# Side-chain requirements of a minibinder against bacterial gluconokinase

The target is a bacterial gluconokinase.

Target sequence: MPTQRGPIVVCGVSGCGKSTVGAALAAHLGVPFVDADDLHPAANIAKMAAGQPLTDSDRLPWLDAVGRWLADHADGVCACSALRHGYRDQLCRRAPGVRFVMLAVDPGVVKARVRARHGHFMPATLVDSQFAALEPHGPDEPGITVDATLPLDGVVDEIVDRVLR

Starting binder sequence: SEARRREHDRIAREARRAIAAIDEAMEEFGPSDPDVVEALFDLFWAFAFDVREYRARYGDVSPELLELGRAFVRRLRRARSS

The two are predicted to dock like this:
Amino acid sequence: MPTQRGPIVVCGVSGCGKSTVGAALAAHLGVPFVDADDLHPAANIAKMAAGQPLTDSDRLPWLDAVGRWLADHADGVCACSALRHGYRDQLCRRAPGVRFVMLAVDPGVVKARVRARHGHFMPATLVDSQFAALEPHGPDEPGITVDATLPLDGVVDEIVDRVLR
Amino acid sequence: SEARRREHDRIAREARRAIAAIDEAMEEFGPSDPDVVEALFDLFWAFAFDVREYRARYGDVSPELLELGRAFVRRLRRARSS
Repeated sequence: MPTQRGPIVVCGVSGCGKSTVGAALAAHLGVPFVDADDLHPAANIAKMAAGQPLTDSDRLPWLDAVGRWLADHADGVCACSALRHGYRDQLCRRAPGVRFVMLAVDPGVVKARVRARHGHFMPATLVDSQFAALEPHGPDEPGITVDATLPLDGVVDEIVDRVLR
Repeated sequence: SEARRREHDRIAREARRAIAAIDEAMEEFGPSDPDVVEALFDLFWAFAFDVREYRARYGDVSPELLELGRAFVRRLRRARSS
């Protein structure tokens, strides 16, 4: 049985494999999984469409939904891009004990993975924008960076060995 | 101040580049393509967080940054209305 150690956030740019890794890790551990993109209730989307996130300095509806899930699922795994260091800090405040697994991948790998799923390339400019927005996992943050070019079971094994040992 | 102007201009420039890249992707793959929608949310949240930090540091948010926020939201609405 997995030891209660706090929730895990698998993070990185779009197309790096966050949901695939996160779901596989959660299945391996026998714990709940969520993709943060599935935590957008209609009311939060309506507020985003009205521009409310930019006018409410104390709240971002997306951050609140993810933070609440993490607080409610102390052994769970969440796939969430969490590109900004400050955003990850906010998750730590809402769910003490959270650990980040940053999936490291170069832009060429991301482009290849999108092509395999859709039969066409994601525009290079969109991939580049995501990597420009990415603030890598830092030494002052809980968690690790994992090479996402490894086979899936290798990525899961590395997470188990380095985060859950 | 000069630091304030540099931070403002960086946020605005990154947002314009992101929006242009999203528009290119939406034109090629459609506004509801799952990879495009995921990237759109990620880039919007990075921008929104940057604006929040800017407002916390400097007190105000320029009309330009607010308009860029609305531009992101228009893309999010198109992505949702399929």

All structures and binding outcomes described here are computational predictions, not laboratory measurements.

## Helix 2 and its flanking helices

The first candidate introduces D35P, A46K and A48E into binder helix 2, and it ranks far lower than the starting design, which remains the reference (the best design so far). In the reference, binder D35 forms a salt bridge with target R117 and a hydrogen bond with target H118, while binder A46 lies against target R84. The candidate has no reliable pose. Proline cannot reproduce the aspartate's polar bonds, and lysine may repel the target arginine, but the effects of the changes cannot be separated.

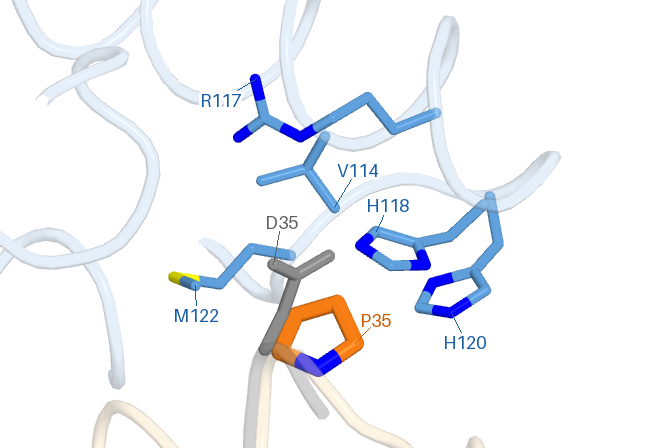
The D35P site beside target V114, R117, H118 and M122, with the old side chain in gray, the new one in orange and target residues in blue. Each close-up shows one of several predicted models, with close polar atoms joined by dashes; the discussion ignores those that don't recur across predictions.

With D42H, A46D and F49I, also in helix 2, the design is a much poorer predicted binder. Binder D42 originally hydrogen-bonds to target S81, and the ring of binder F49 rests on target R84, G86 and Y87. No dependable complex emerges, so disruption of these contacts is only a plausible explanation.

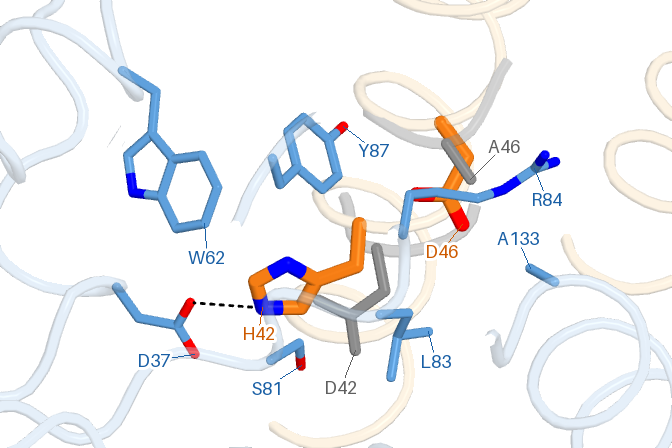
D42H and A46D, shown with target D37, S81, R84 and Y87.

R70E, a charge reversal in helix 3, outperforms the reference in silico and is carried forward. Neither side chain makes lasting contact with the target, so direct interactions do not explain the gain. The packing shifts elsewhere: binder F41 moves from target H40 to I45, binder F44 gains target W62, and binder W45 trades target M48 for L63. An indirect effect on how the helices sit is possible.

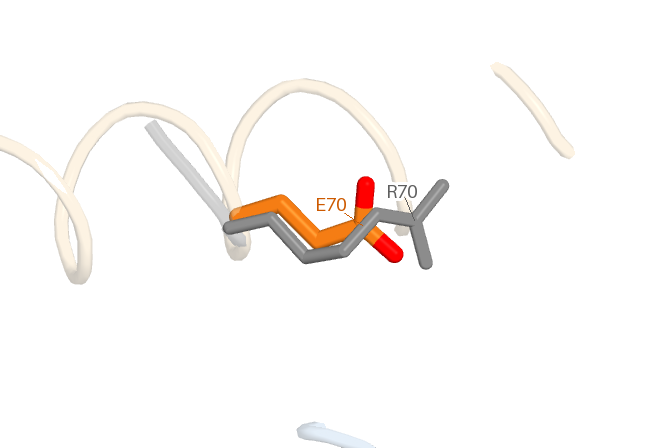
R70E on the binder, with no target residue near enough to be drawn.

When R10D and R17E in helix 1 are combined with R80F in helix 3, the modelled interface deteriorates sharply. Binder position 10 no longer holds a positive charge near target R84, position 17 still only grazes target S129, and position 80 keeps target A42 while exchanging A43 for I45. These contacts offer little explanation. Replacing three arginines makes the binder considerably more negative, which may contribute.

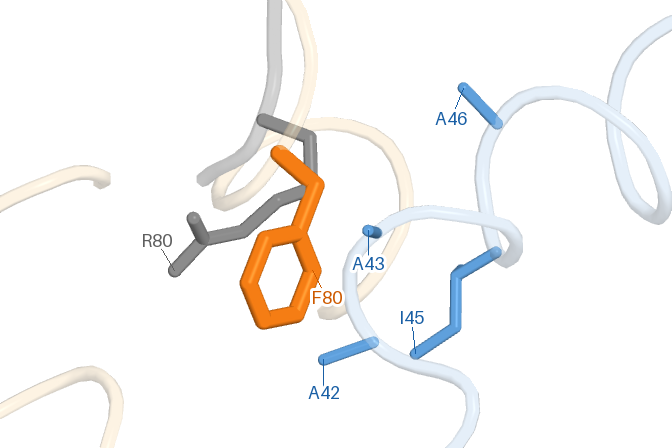
R80F against target A42, A43, I45 and A46.

The next candidate carries E24N, A39H and R80L, one in each helix, and underperforms by a wide margin in silico. Binder N24 lacks the glutamate's hydrogen bond to target T125, and binder L80 gives up the packing on target A42 and A43. The histidine keeps the alanine's contacts with target L126 and Q130, adding target S14 and a backbone hydrogen bond with Q130. Nearby, however, binder D42 stops packing on target S81, suggesting that the larger residue displaces its neighbours.

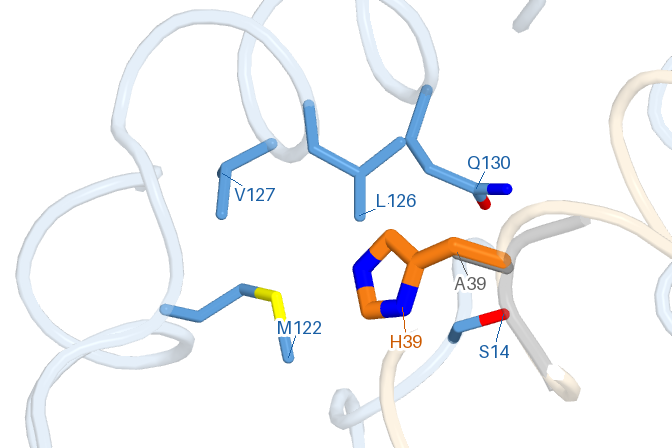
A39H among target S14, M122, L126 and Q130.

## The packing face of helix 2

W45R, F49R and D50R together yield a far poorer predicted binder. In the reference, binder W45 sits among target W62, L63, V66 and Y87, binder F49 covers the patch around target G86, and binder D50 pairs with target R84. The candidate cannot be placed with confidence. Arginines probably suit this surface badly, since they bring charge into a hydrophobic site and turn a salt bridge into a repulsion.

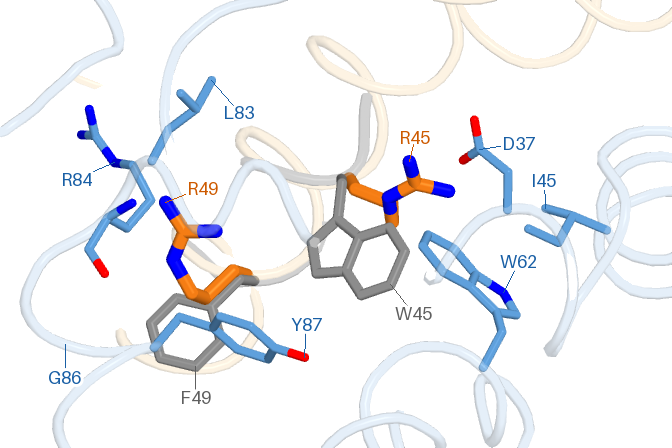
W45R and F49R laid onto the earlier design's pose, near target I45, W62, R84 and Y87.

A48Q alone ranks lower than the reference. The alanine fits against target W62 and L63, whereas the glutamine lies on target L54, and binder F47 loses its own contact with that leucine. The longer, polar side chain appears to compete with its aromatic neighbour for the same surface.

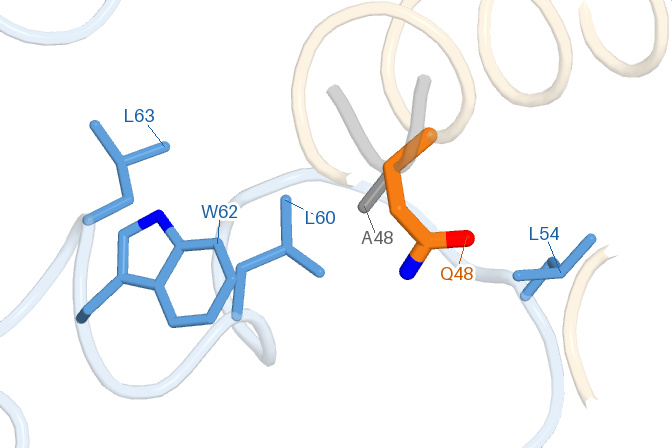
A48Q with target L54, L60, W62 and L63.

The modelled interface deteriorates markedly with A39L. Leucine retains target L126 and Q130 and also reaches target S14 and M122, yet binder D42 again loses its packing on target S81. Because histidine at position 39 is accompanied by the same loss, size is the likelier problem than polarity. Extra contacts here may come at the cost of a close approach one helical turn away.

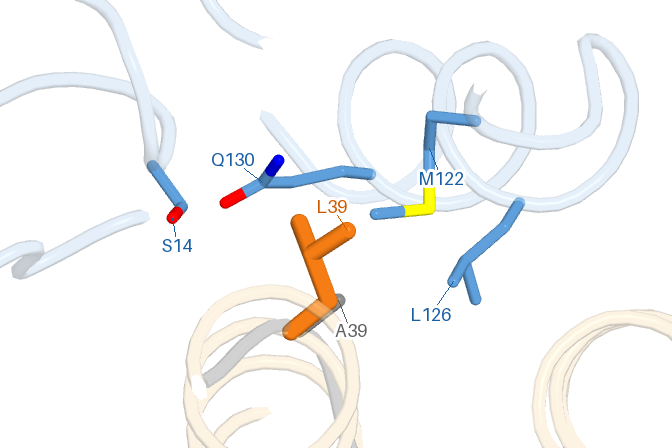
A39L beside target S14, M122, L126 and Q130.

A candidate bearing only F47N ranks far lower. The phenylalanine packs against target L54, but the small, polar asparagine finds no stable partner. Binder F44 and A48 also lose contact with target W62, which suggests that the ring helps to seat a wider hydrophobic patch.

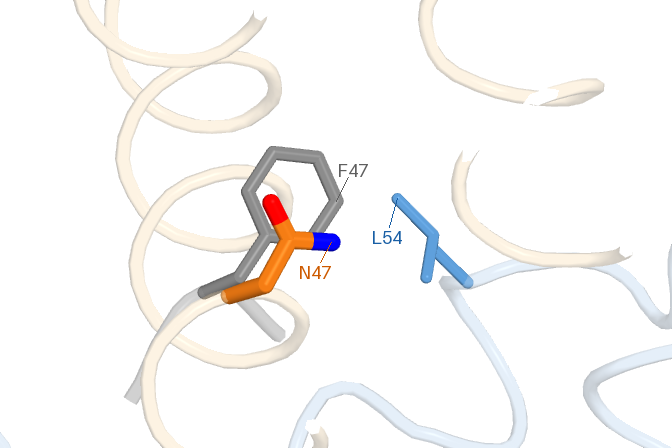
F47N and target L54.

## The rim and centre of the interface

F29L in helix 1, with F41L and R52Q in helix 2, gives a better predicted binder, and all three join R70E in the reference. Binder position 29 moves from target H120 and P123 to H118 and F121, and position 41 moves from target I45 to D37 and A42. Binder Q52 forgoes the arginine's salt bridge with target D64, but keeps a hydrogen bond to target Q90 and adds one to the backbone of target L60. Binder E28, V73 and L76 gain packing as well, although binder A25, P34 and D35 lose some. The smaller side chains may let the helices settle differently, but no single change can be credited.

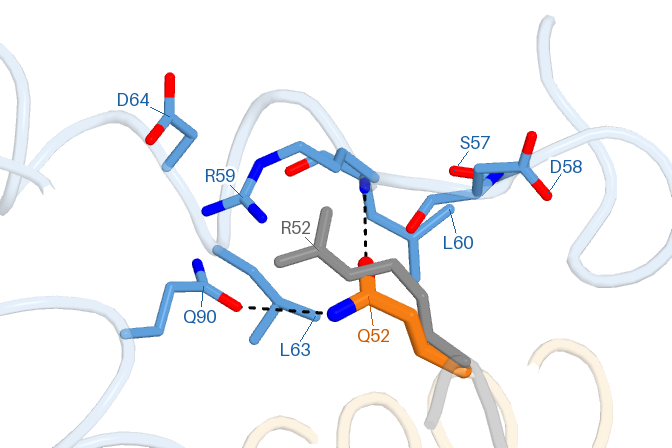
R52Q near target S57, L60, L63, D64 and Q90.

Against this new reference, A46G and F47E in helix 2 with L76M in helix 3 underperform heavily in silico. The replaced binder residues lie near target R84 (A46), on target L54 (F47), and on target A42 and I45 (L76). No trustworthy pose is obtained. Losing the ring at position 47 is a likely contributor, given the result for F47N, and glycine may also destabilise the helix.

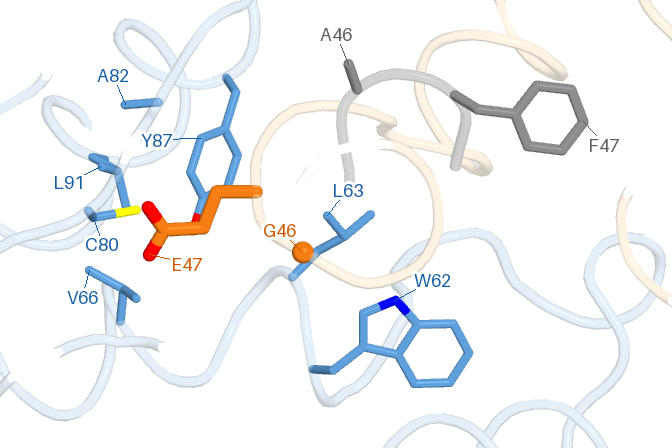
F47E and A46G laid onto the earlier design's pose, with target W62, L63, V66 and Y87.

## Helices 1 and 2 along target S81–R84 and T125–Q130

A21M, in helix 1, ranks far below the reference. The alanine rests on target T125 and L126, whereas the methionine contacts T125 and S129 and leaves L126. Binder D42 also loses its salt bridge with target K18. A long side chain seemingly cannot fit at this close approach without shifting the binder.

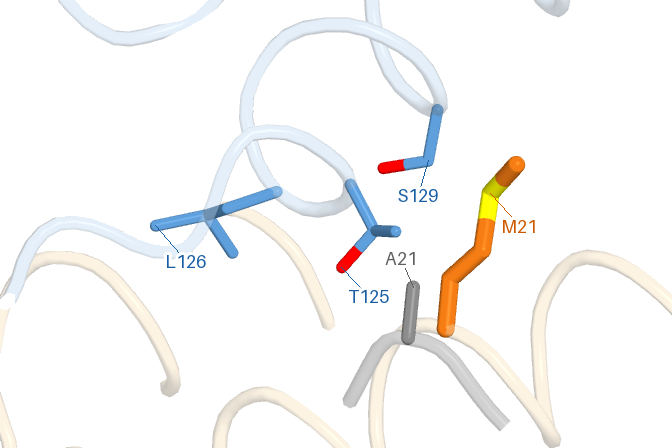
A21M next to target T125, L126 and S129.

Combining A21T, A48F and D50Y produces a much poorer predicted binder. Two alanines are enlarged, one facing target T125 and L126 and the other lightly touching the hydrophobic patch around target W62, and the acid that pairs with target R84 is removed. Both crowding and the lost charge pair are plausible causes, but the new pose is too uncertain to distinguish them.

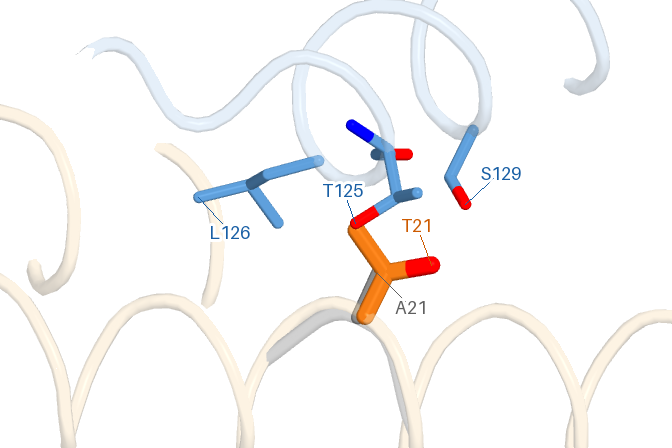
A21T laid onto the earlier design's pose, beside target T125, L126 and S129.

With E14D, E38Y and D42Q, the modelled interface deteriorates severely. In the reference, binder E14 forms a salt bridge with target R84, while binder E38 and D42 both pair with target K18 despite lying near the acidic target D37. No convincing binding mode is found. Removing the two charges should ease that repulsion, so the result suggests, without isolating it, that their salt bridges matter more.

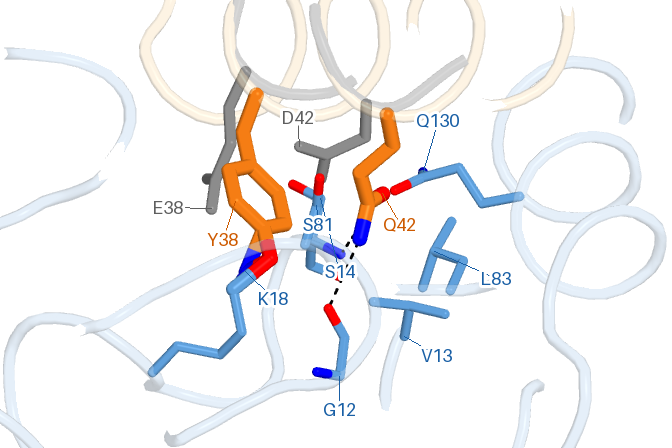
D42Q and E38Y with target S14, K18, S81 and Q130.

L43A, in helix 2, underperforms the reference in silico. Leucine packs against target S129 and Q130, whereas alanine only brushes Q130 and probably leaves a gap. At the end of helix 1, binder E28 and L29 also lose target F121.

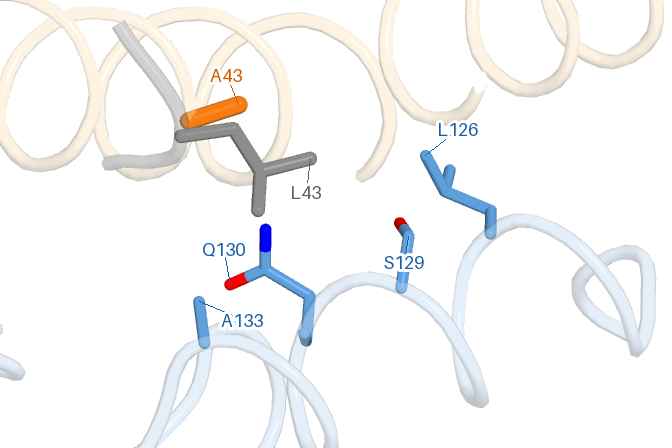
L43A facing target L126, S129, Q130 and A133.

The helix 1 change I22K ranks much lower. Both side chains merely skim target L126, so their contacts do not account for the result. Binder E28 and L29 again leave target F121, a shift evidently not specific to this change. The isoleucine may support the binder's own core, where a charge would be poorly tolerated.

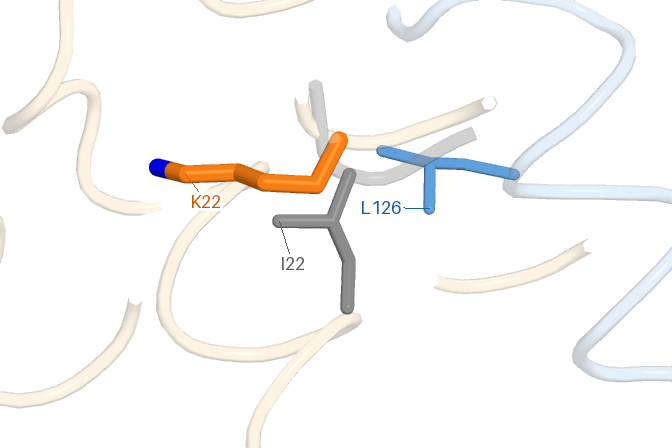
I22K and target L126.

A46W, in helix 2, makes the design a far poorer predicted binder. The alanine scarcely reaches target R84 and A133, whereas the tryptophan hydrogen-bonds to target S81 and packs along target S81 to R84 and on Y87. Binder L29 meanwhile loses target H118 and F121. The added contacts do not explain the decline, although the bulky ring may be wedged where helix 2 needs to lie close to the target.

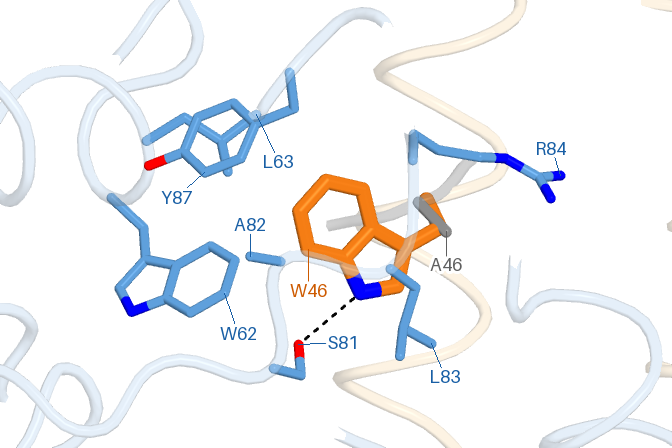
A46W among target S81, A82, L83, R84 and Y87.

## The interface as a whole

The best design overall carries F29L, F41L, R52Q and R70E. It ranks far higher than the starting design, and its interface is predicted with confidence.

Final binder sequence: SEARRREHDRIAREARRAIAAIDEAMEELGPSDPDVVEALLDLFWAFAFDVQEYRARYGDVSPELLELGEAFVRRLRRARSS

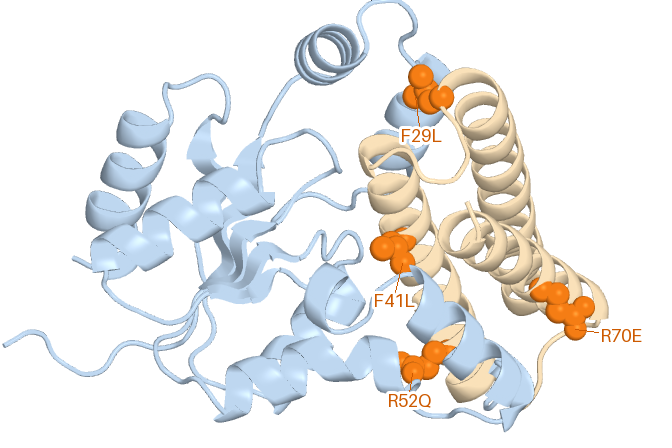
The whole final complex, with the target in pale blue, the binder in pale orange and the side chains that differ from the start as orange spheres.

The predictions favor an interface carried by binder helix 2, with large hydrophobic side chains at its centre. Single changes support binder F47 against target L54 and binder L43 against target S129 and Q130. Binder F44 and W45 cover the surface around target I45, W62 and L63, and binder F49 lies on target R84 and Y87, although none of these three is tested alone.

Around this centre, the predictions favor acids opposite the target's basic residues: binder D35 at target R117, binder E38 and D42 at target K18, and binder E14 and D50 at target R84. That evidence comes from combined changes. Leucines at binder positions 29 and 41 with glutamine at 52 are likewise favored as a set, while glutamate at 70 helps without a steady contact.

The predictions disfavor stripping away the aromatic rings or the acids, and placing lysine at binder position 22. They also favor keeping alanine at binder positions 21, 39, 46 and 48, where every larger replacement tried belongs to a lower-ranking candidate, even when it touches more of the target.